A leucine on one strand of the target, a C-type lysozyme inhibitor domain-containing protein, lay beneath the first and second heavy-chain loops of the starting antibody Fv. Around it spread a surface of strands and loops that mixed nonpolar side chains with lysines.

Target: MFASVASAQLSPKGADKDKHGCKGSAGYTFSVIKNDCVRIFEEKIQLKEVDNKKSYISNAAVILSEDGKKAEIFLPSSDGSLVLDKLASKKAVVYKKGQYTLTKNKNAYTLKLANKVVFKS

Starting Fv: VH: QVQLVQSGAEVKKPGASVKVSCKASGYTSTSDIINWMRQAPGQGLEWMGWIDPLLGITTYADKFQGRVTFTLDTSISTAYMELSRLRSDDTAVYYCARDLTTTTNGYMDKWGQGTLVTVSS VL: DVVMTQSPLSLPVTLGQPASISCRSSQSLLDEYDINLLHWYLQKPGQSPQLLIYLASKRAWGVPDRFSGSGSGTDFTLKISRVEAEDVGVYYCMQDLGTQTTFGQGTKLEIK

All structures and binding outcomes here were predicted from modelled interfaces, not measured. Binder residues are marked VH or VL, and numbering runs sequentially along each chain, with no antibody scheme. Each trial edited the parent sequence, meaning the best design up to that point.

## Trial 1: CDR-H2 and CDR-L3

VH L54->K/VL D96->S replaced a leucine resting against target L75 and S77 and an aspartate hydrogen-bonded to target Q99. The variant was predicted to be a far worse binder and was dropped. It had no reliable bound structure. A charge in a nonpolar contact or the loss of the hydrogen bond could have been responsible.

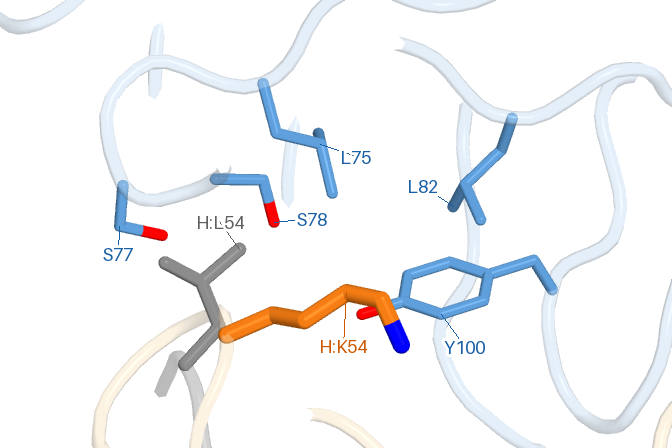
VH L54->K near target L75, S77 and Y100, with the old side chain gray, the new one orange and target residues blue. Dashes in these pictures mark polar contacts in a single prediction; the discussion ignores those that don't recur across predictions.

## Trial 2: Opposite charges in CDR-H3

VH T102->K/VH T103->D changed two threonines that had no lasting contact with the target. The computed verdict was neutral, and the parent sequence stayed. VH K102 sat near the like charge of target K19, VH D103 found no partner, and VH T101 lost its backbone hydrogen bond to target K97. In this pose, neither charge seemed to offer anything useful.

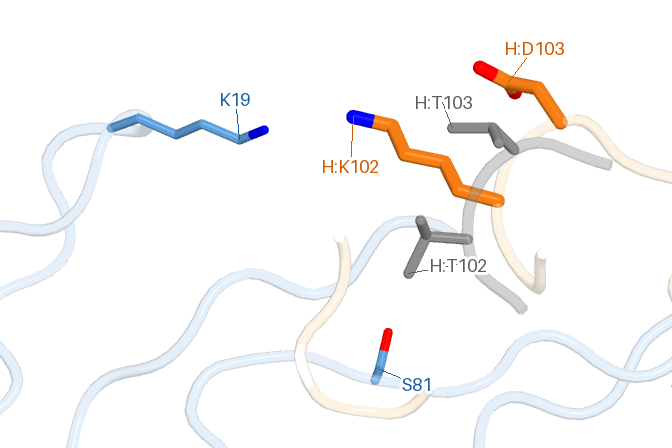
VH T102->K/VH T103->D with target K19 and S81.

## Trial 3: An amide in CDR-L1

VL L37->Q made a polar residue of a leucine that only grazed target K96. With this edit introduced, predicted affinity fell sharply, so the leucine was kept. The complex could no longer be modelled with confidence. So slight a contact does not explain the loss, although the leucine may have supported the surrounding loops.

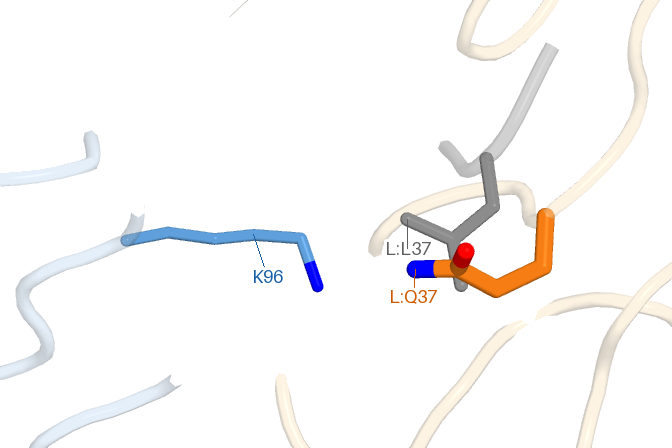
VL L37->Q beside target K96.

## Trial 4: A longer acid in CDR-H3

VH D99->E added a methylene to an aspartate in marginal contact with target G98 and Q99. For this variant, the modelled strength of binding shrank greatly, and the edit was discarded. No dependable pose emerged. Because the charge was unchanged, side-chain length or geometry probably mattered, perhaps to the shape of the loop.

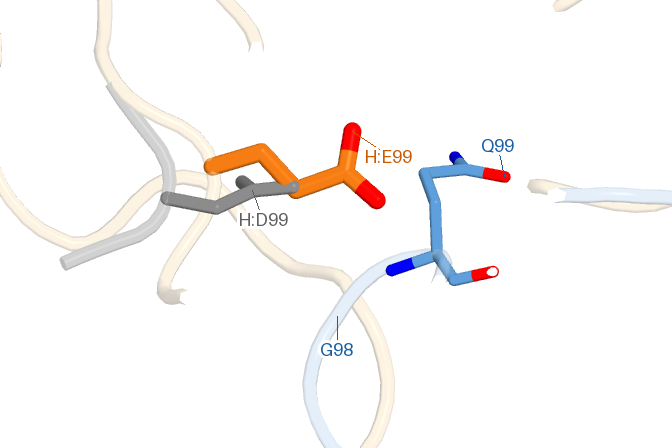
VH D99->E laid onto the parent's pose, with target G98 and Q99.

## Trial 5: Two positions in CDR-L1

VL Y33->R/VL I35->V altered neighbors on the same patch. The tyrosine lay against target A92, V94 and T103 and made a backbone hydrogen bond to target S89, while the isoleucine covered target L87 and V94. These edits were predicted to weaken binding severely and were not kept. The Fv's placement became uncertain. Trading a ring for a charge while trimming the isoleucine plausibly spoiled the fit to this largely nonpolar patch.

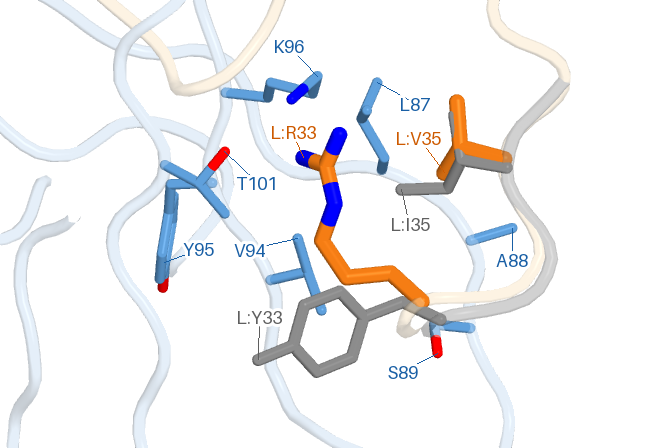
VL Y33->R/VL I35->V laid onto the parent's pose, near target L87, S89 and V94.

## Trial 6: A valine in CDR-H2

VH D52->V removed an aspartate that hydrogen-bonded to target Y100 and pressed against target L113, the leucine beneath the VH loops. In summary, the prediction was a large improvement, and the variant became the parent sequence.

VH V52 kept the contact with target L113. Although its hydrogen bond was gone, target Y100 gained a backbone hydrogen bond from VH S31 and packing from VH T101. Burying a carboxylate against leucine costs favorable interactions with water, so valine probably suited this spot better and let nearby loops settle around the tyrosine.

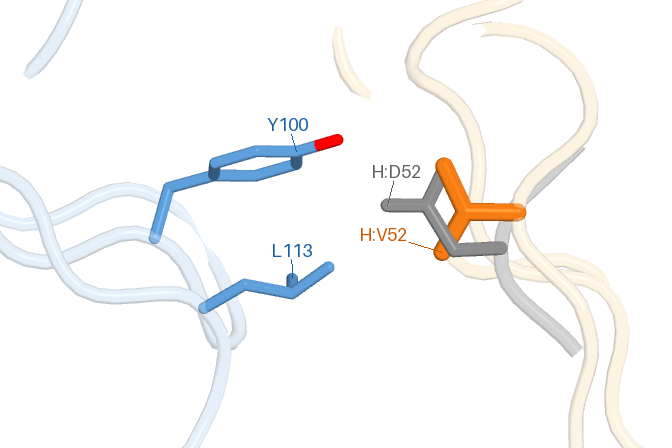
VH D52->V with target Y100 and L113.

## Trial 7: CDR-H1 and CDR-H3

VH Y27->R/VH L100->W changed residues that brushed target K19 and K97, respectively. The prediction pointed to a neutral change, and the parent sequence stood. VH R27 lay near the like charge of target K19, and VH W100 made no steady contact. Target S78 gained a hydrogen bond from VH S29 but lost packing from VH L54, so small effects may have cancelled.

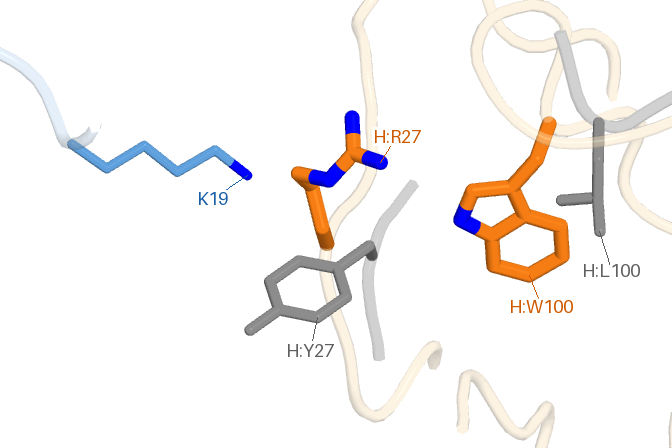
VH Y27->R/VH L100->W with target K19.

## Trial 8: CDR-H3 and CDR-L1

VH T101->E/VL Y33->Q replaced the threonine lying against target L82 and Y100 and the tyrosine spanning target S89, A92, V94 and T103. The computed verdict was a heavy loss, and both edits were dropped. No trustworthy complex was obtained. A charge beside nonpolar groups and the removal of an aromatic ring were both plausible causes. As in trial 5, the tyrosine's share could not be isolated.

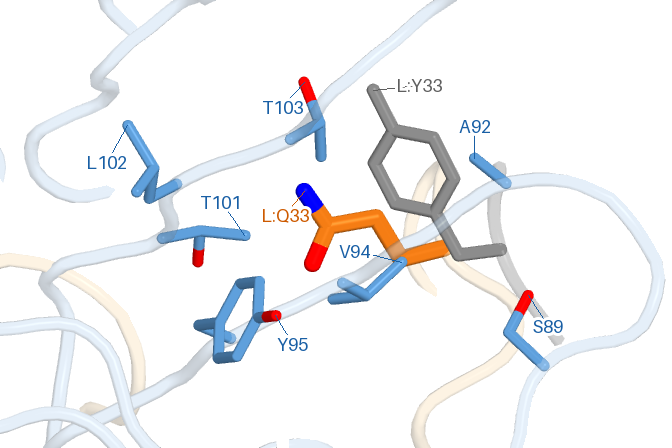
VL Y33->Q laid onto the parent's pose, near target S89, A92, V94 and T103.

## Trial 9: A serine in CDR-H3

VH Y107->S shortened a tyrosine that lay over target G98 and hydrogen-bonded to its backbone. With serine introduced, predicted affinity fell, and the tyrosine stayed. VH S107 scarcely reached the glycine. Elsewhere, target K97 gained a backbone hydrogen bond from VH L100 and a salt bridge from VH D109, and VL L55 met target K96. These apparently did not replace a ring that could lie close against glycine's exposed backbone.

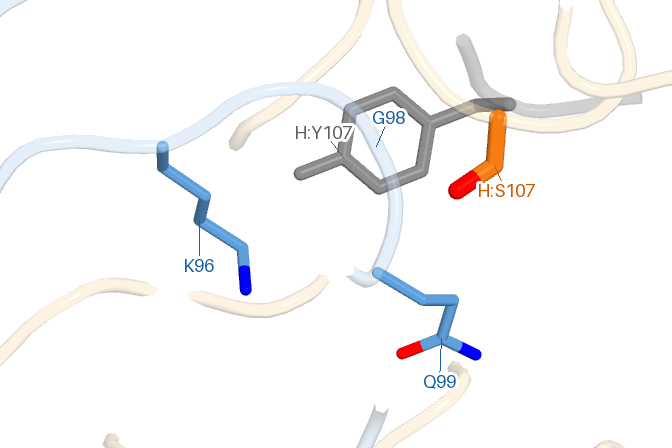
VH Y107->S with target K96, G98 and Q99.

## Trial 10: Larger side chains in CDR-H3

VH L100->Y/VH T101->I changed the leucine skimming target K97 and the threonine touching target L82 and Y100. For this variant, the expected strength of binding shrank, and it was set aside.

VH Y100 made no stable contact. VH I101 kept the threonine's partners and added packing and a backbone hydrogen bond with target K97. VH S31 also reached target S78 and L82, and VL L55 reached target K96. The contacts do not explain the loss, a reminder that a busier interface need not be a better one.

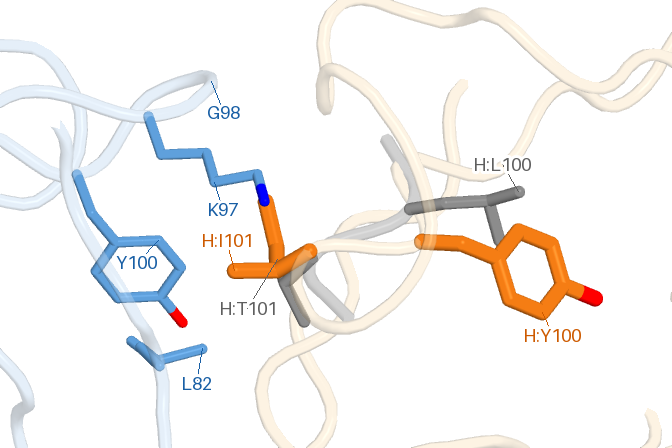
VH L100->Y/VH T101->I with target L82, K97, G98 and Y100.

## Trial 11: CDR-H3 and CDR-L3

VH Y107->P/VL L97->R replaced the tyrosine on target G98 and a leucine with no regular target partner. The pair weakened predicted binding and was not carried forward. Neither new residue held on to the target, although VH I57 now met target L113, and VH L100 and VH T103 hydrogen-bonded to target K97. Losing the ring was a likely cause, consistent with trial 9, but proline's rigid backbone or the arginine could have contributed.

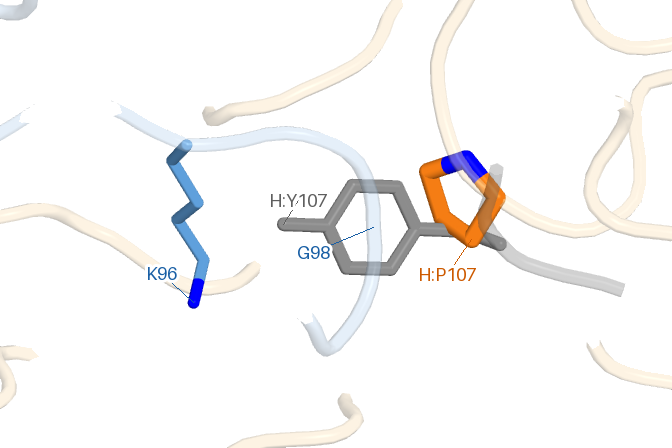
VH Y107->P with target K96 and G98.

## Trial 12: Charges in CDR-H2 and CDR-H3

VH I57->E/VH T102->K changed an isoleucine at the fringe of target L113 and V118 and a threonine with no steady contact. Overall, the prediction was an improvement, and both edits joined VH V52 in the parent sequence.

VH E57 formed a salt bridge with target K116. VH K102 formed one with target D79, hydrogen-bonded to that residue's backbone and to target S78, and lay along target S81 and L82. Nearby, VH W50 shifted from target L113 to Q99 and A114, VH L54 moved from target L75 to L113, and VH I33 left target L113.

Complementary charges at the rim probably helped, though neither edit was tested alone. The same lysine had found no such partners in trial 2, so its placement seemed to depend on the rest of the sequence.

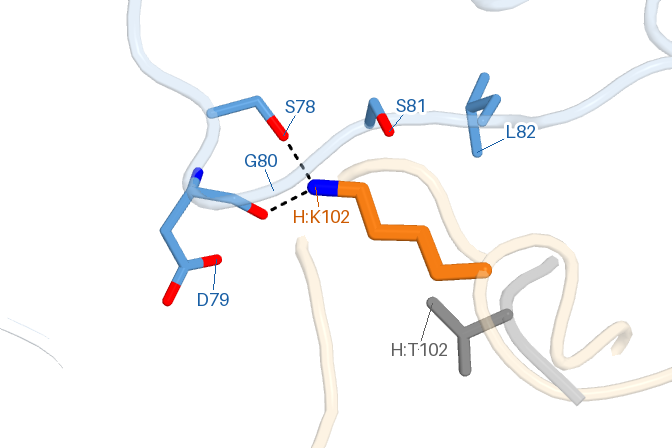
VH T102->K with target S78, D79, S81 and L82.

## Trial 13: A charge reversal in CDR-L1

VL E32->R replaced a glutamate that formed a salt bridge with target K112. The result was expected to be a much worse binder, and the glutamate was retained. No convincing bound arrangement remained. The likely reason was that attraction to the lysine had become repulsion, with target K91 also nearby.

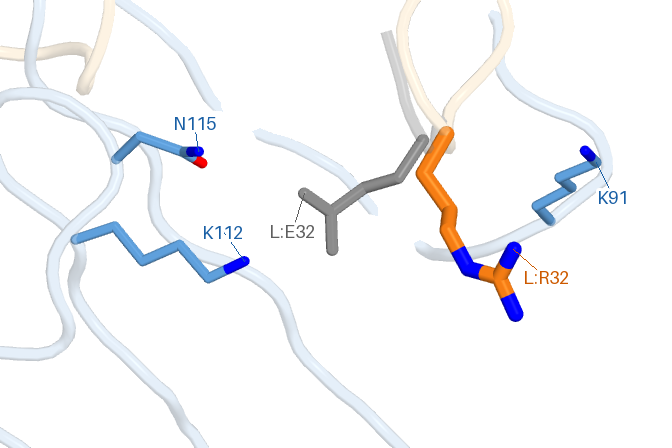
VL E32->R laid onto the parent's pose, with target K91, K112 and N115.

## Trial 14: Rings in CDR-H2 and CDR-L1

VH L54->H/VL L37->F exchanged one leucine resting on target L113 and another just reaching target K96. The computed verdict was a large loss, leaving the parent sequence unchanged. The pose was too uncertain to interpret. Together with trials 1 and 3, this suggested a preference for leucine's shape and nonpolar character, although VH L54 was never edited alone.

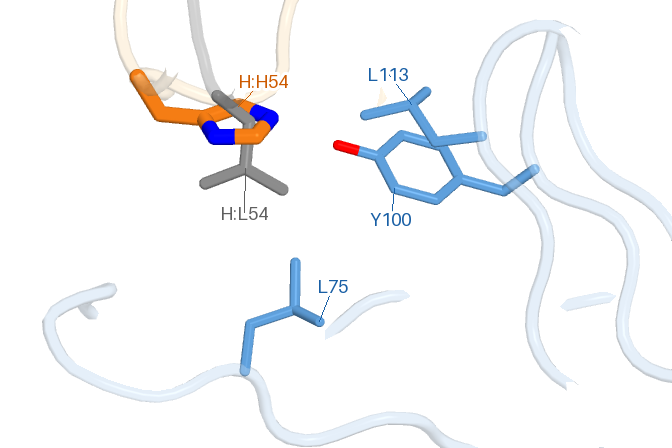
VH L54->H laid onto the parent's pose, with target L75, Y100 and L113.

## Trial 15: An aspartate in CDR-H3

VH T103->D placed an acid next to VH K102, at a position with no persistent target contact. With it introduced, predicted affinity held steady, and the edit was not adopted. VH D103 also found no partner, while VH L54 gained contact with target Y100. The position probably tolerated the charge because it stayed clear of the interface.

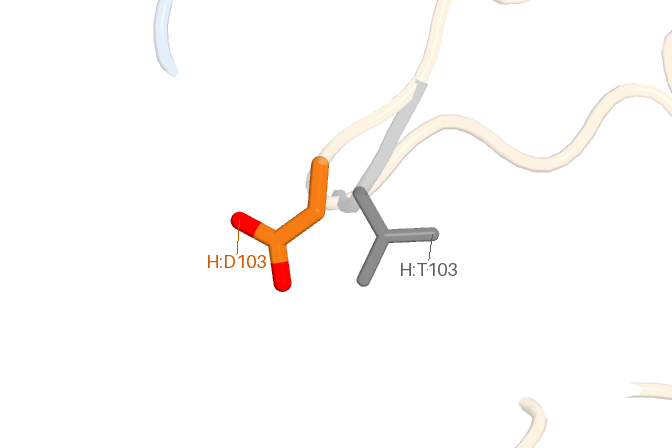
VH T103->D, with no target residue close enough to be drawn.

## Trial 16: A glutamate in CDR-H3

VH D99->E was repeated on the updated parent sequence, where the aspartate lightly touched target Q99. For this variant, predicted binding strength again shrank drastically, and the aspartate remained. The Fv could not be placed reliably. The same result in two backgrounds suggested a structural need for the shorter side chain that its target contacts did not reveal.

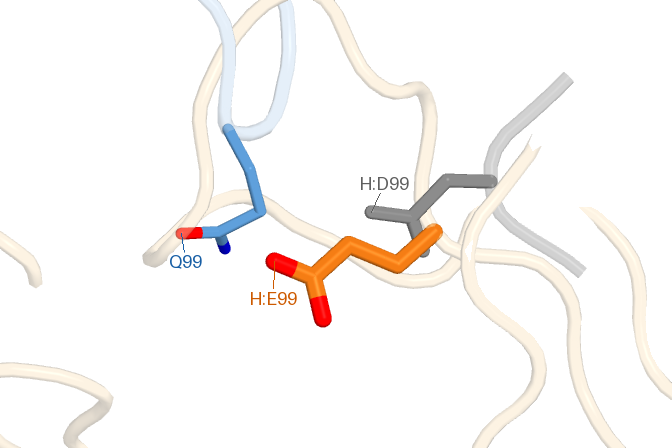
VH D99->E laid onto the parent's pose, beside target Q99.

## The resulting design and its interface

The best design was the parent sequence from trial 12, carrying VH D52->V/VH I57->E/VH T102->K. It was predicted to bind far better than the starting Fv, and its interface was modelled with confidence.

Final Fv: VH: QVQLVQSGAEVKKPGASVKVSCKASGYTSTSDIINWMRQAPGQGLEWMGWIVPLLGETTYADKFQGRVTFTLDTSISTAYMELSRLRSDDTAVYYCARDLTKTTNGYMDKWGQGTLVTVSS VL: DVVMTQSPLSLPVTLGQPASISCRSSQSLLDEYDINLLHWYLQKPGQSPQLLIYLASKRAWGVPDRFSGSGSGTDFTLKISRVEAEDVGVYYCMQDLGTQTTFGQGTKLEIK

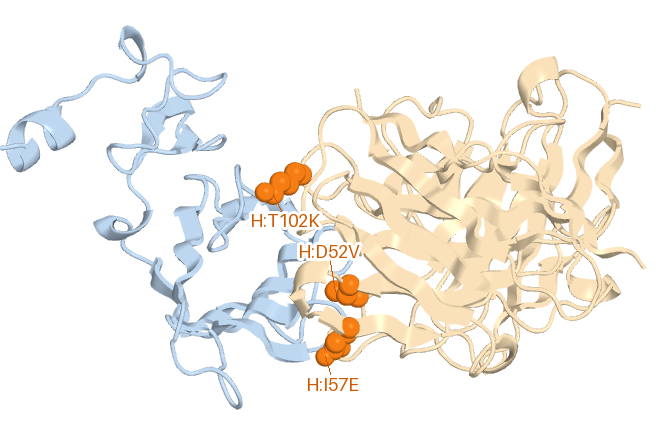
The whole final complex, with the target pale blue, the binder pale orange and the side chains from VH D52->V/VH I57->E/VH T102->K as orange spheres.

The predictions favored nonpolar cover over the target's strands. Target L113 was met by VH V52, L54 and L55, and valine in place of aspartate was the only gain traced to a single edit. Target Y100 was held by VH T101 and a backbone hydrogen bond from VH S31, and target Q99 by VH I33, VH W50 and VL D96. Tyrosine was preferred at VH 107, over target G98, while aromatic VL Y33 and aliphatic VL I35 covered the patch around target V94.

At the rim, the models favored matched charges: VL E32, VL D34 and VH E57 against target K112, K91 and K116, respectively, and VH K102 against target D79. They argued against reversing the charge at VL E32, removing the ring at VH Y107 and, less certainly, putting charged or polar groups into the nonpolar contacts. They also favored leaving VH D99 and VL L37 alone, since both proved sensitive in the models despite hardly touching the target.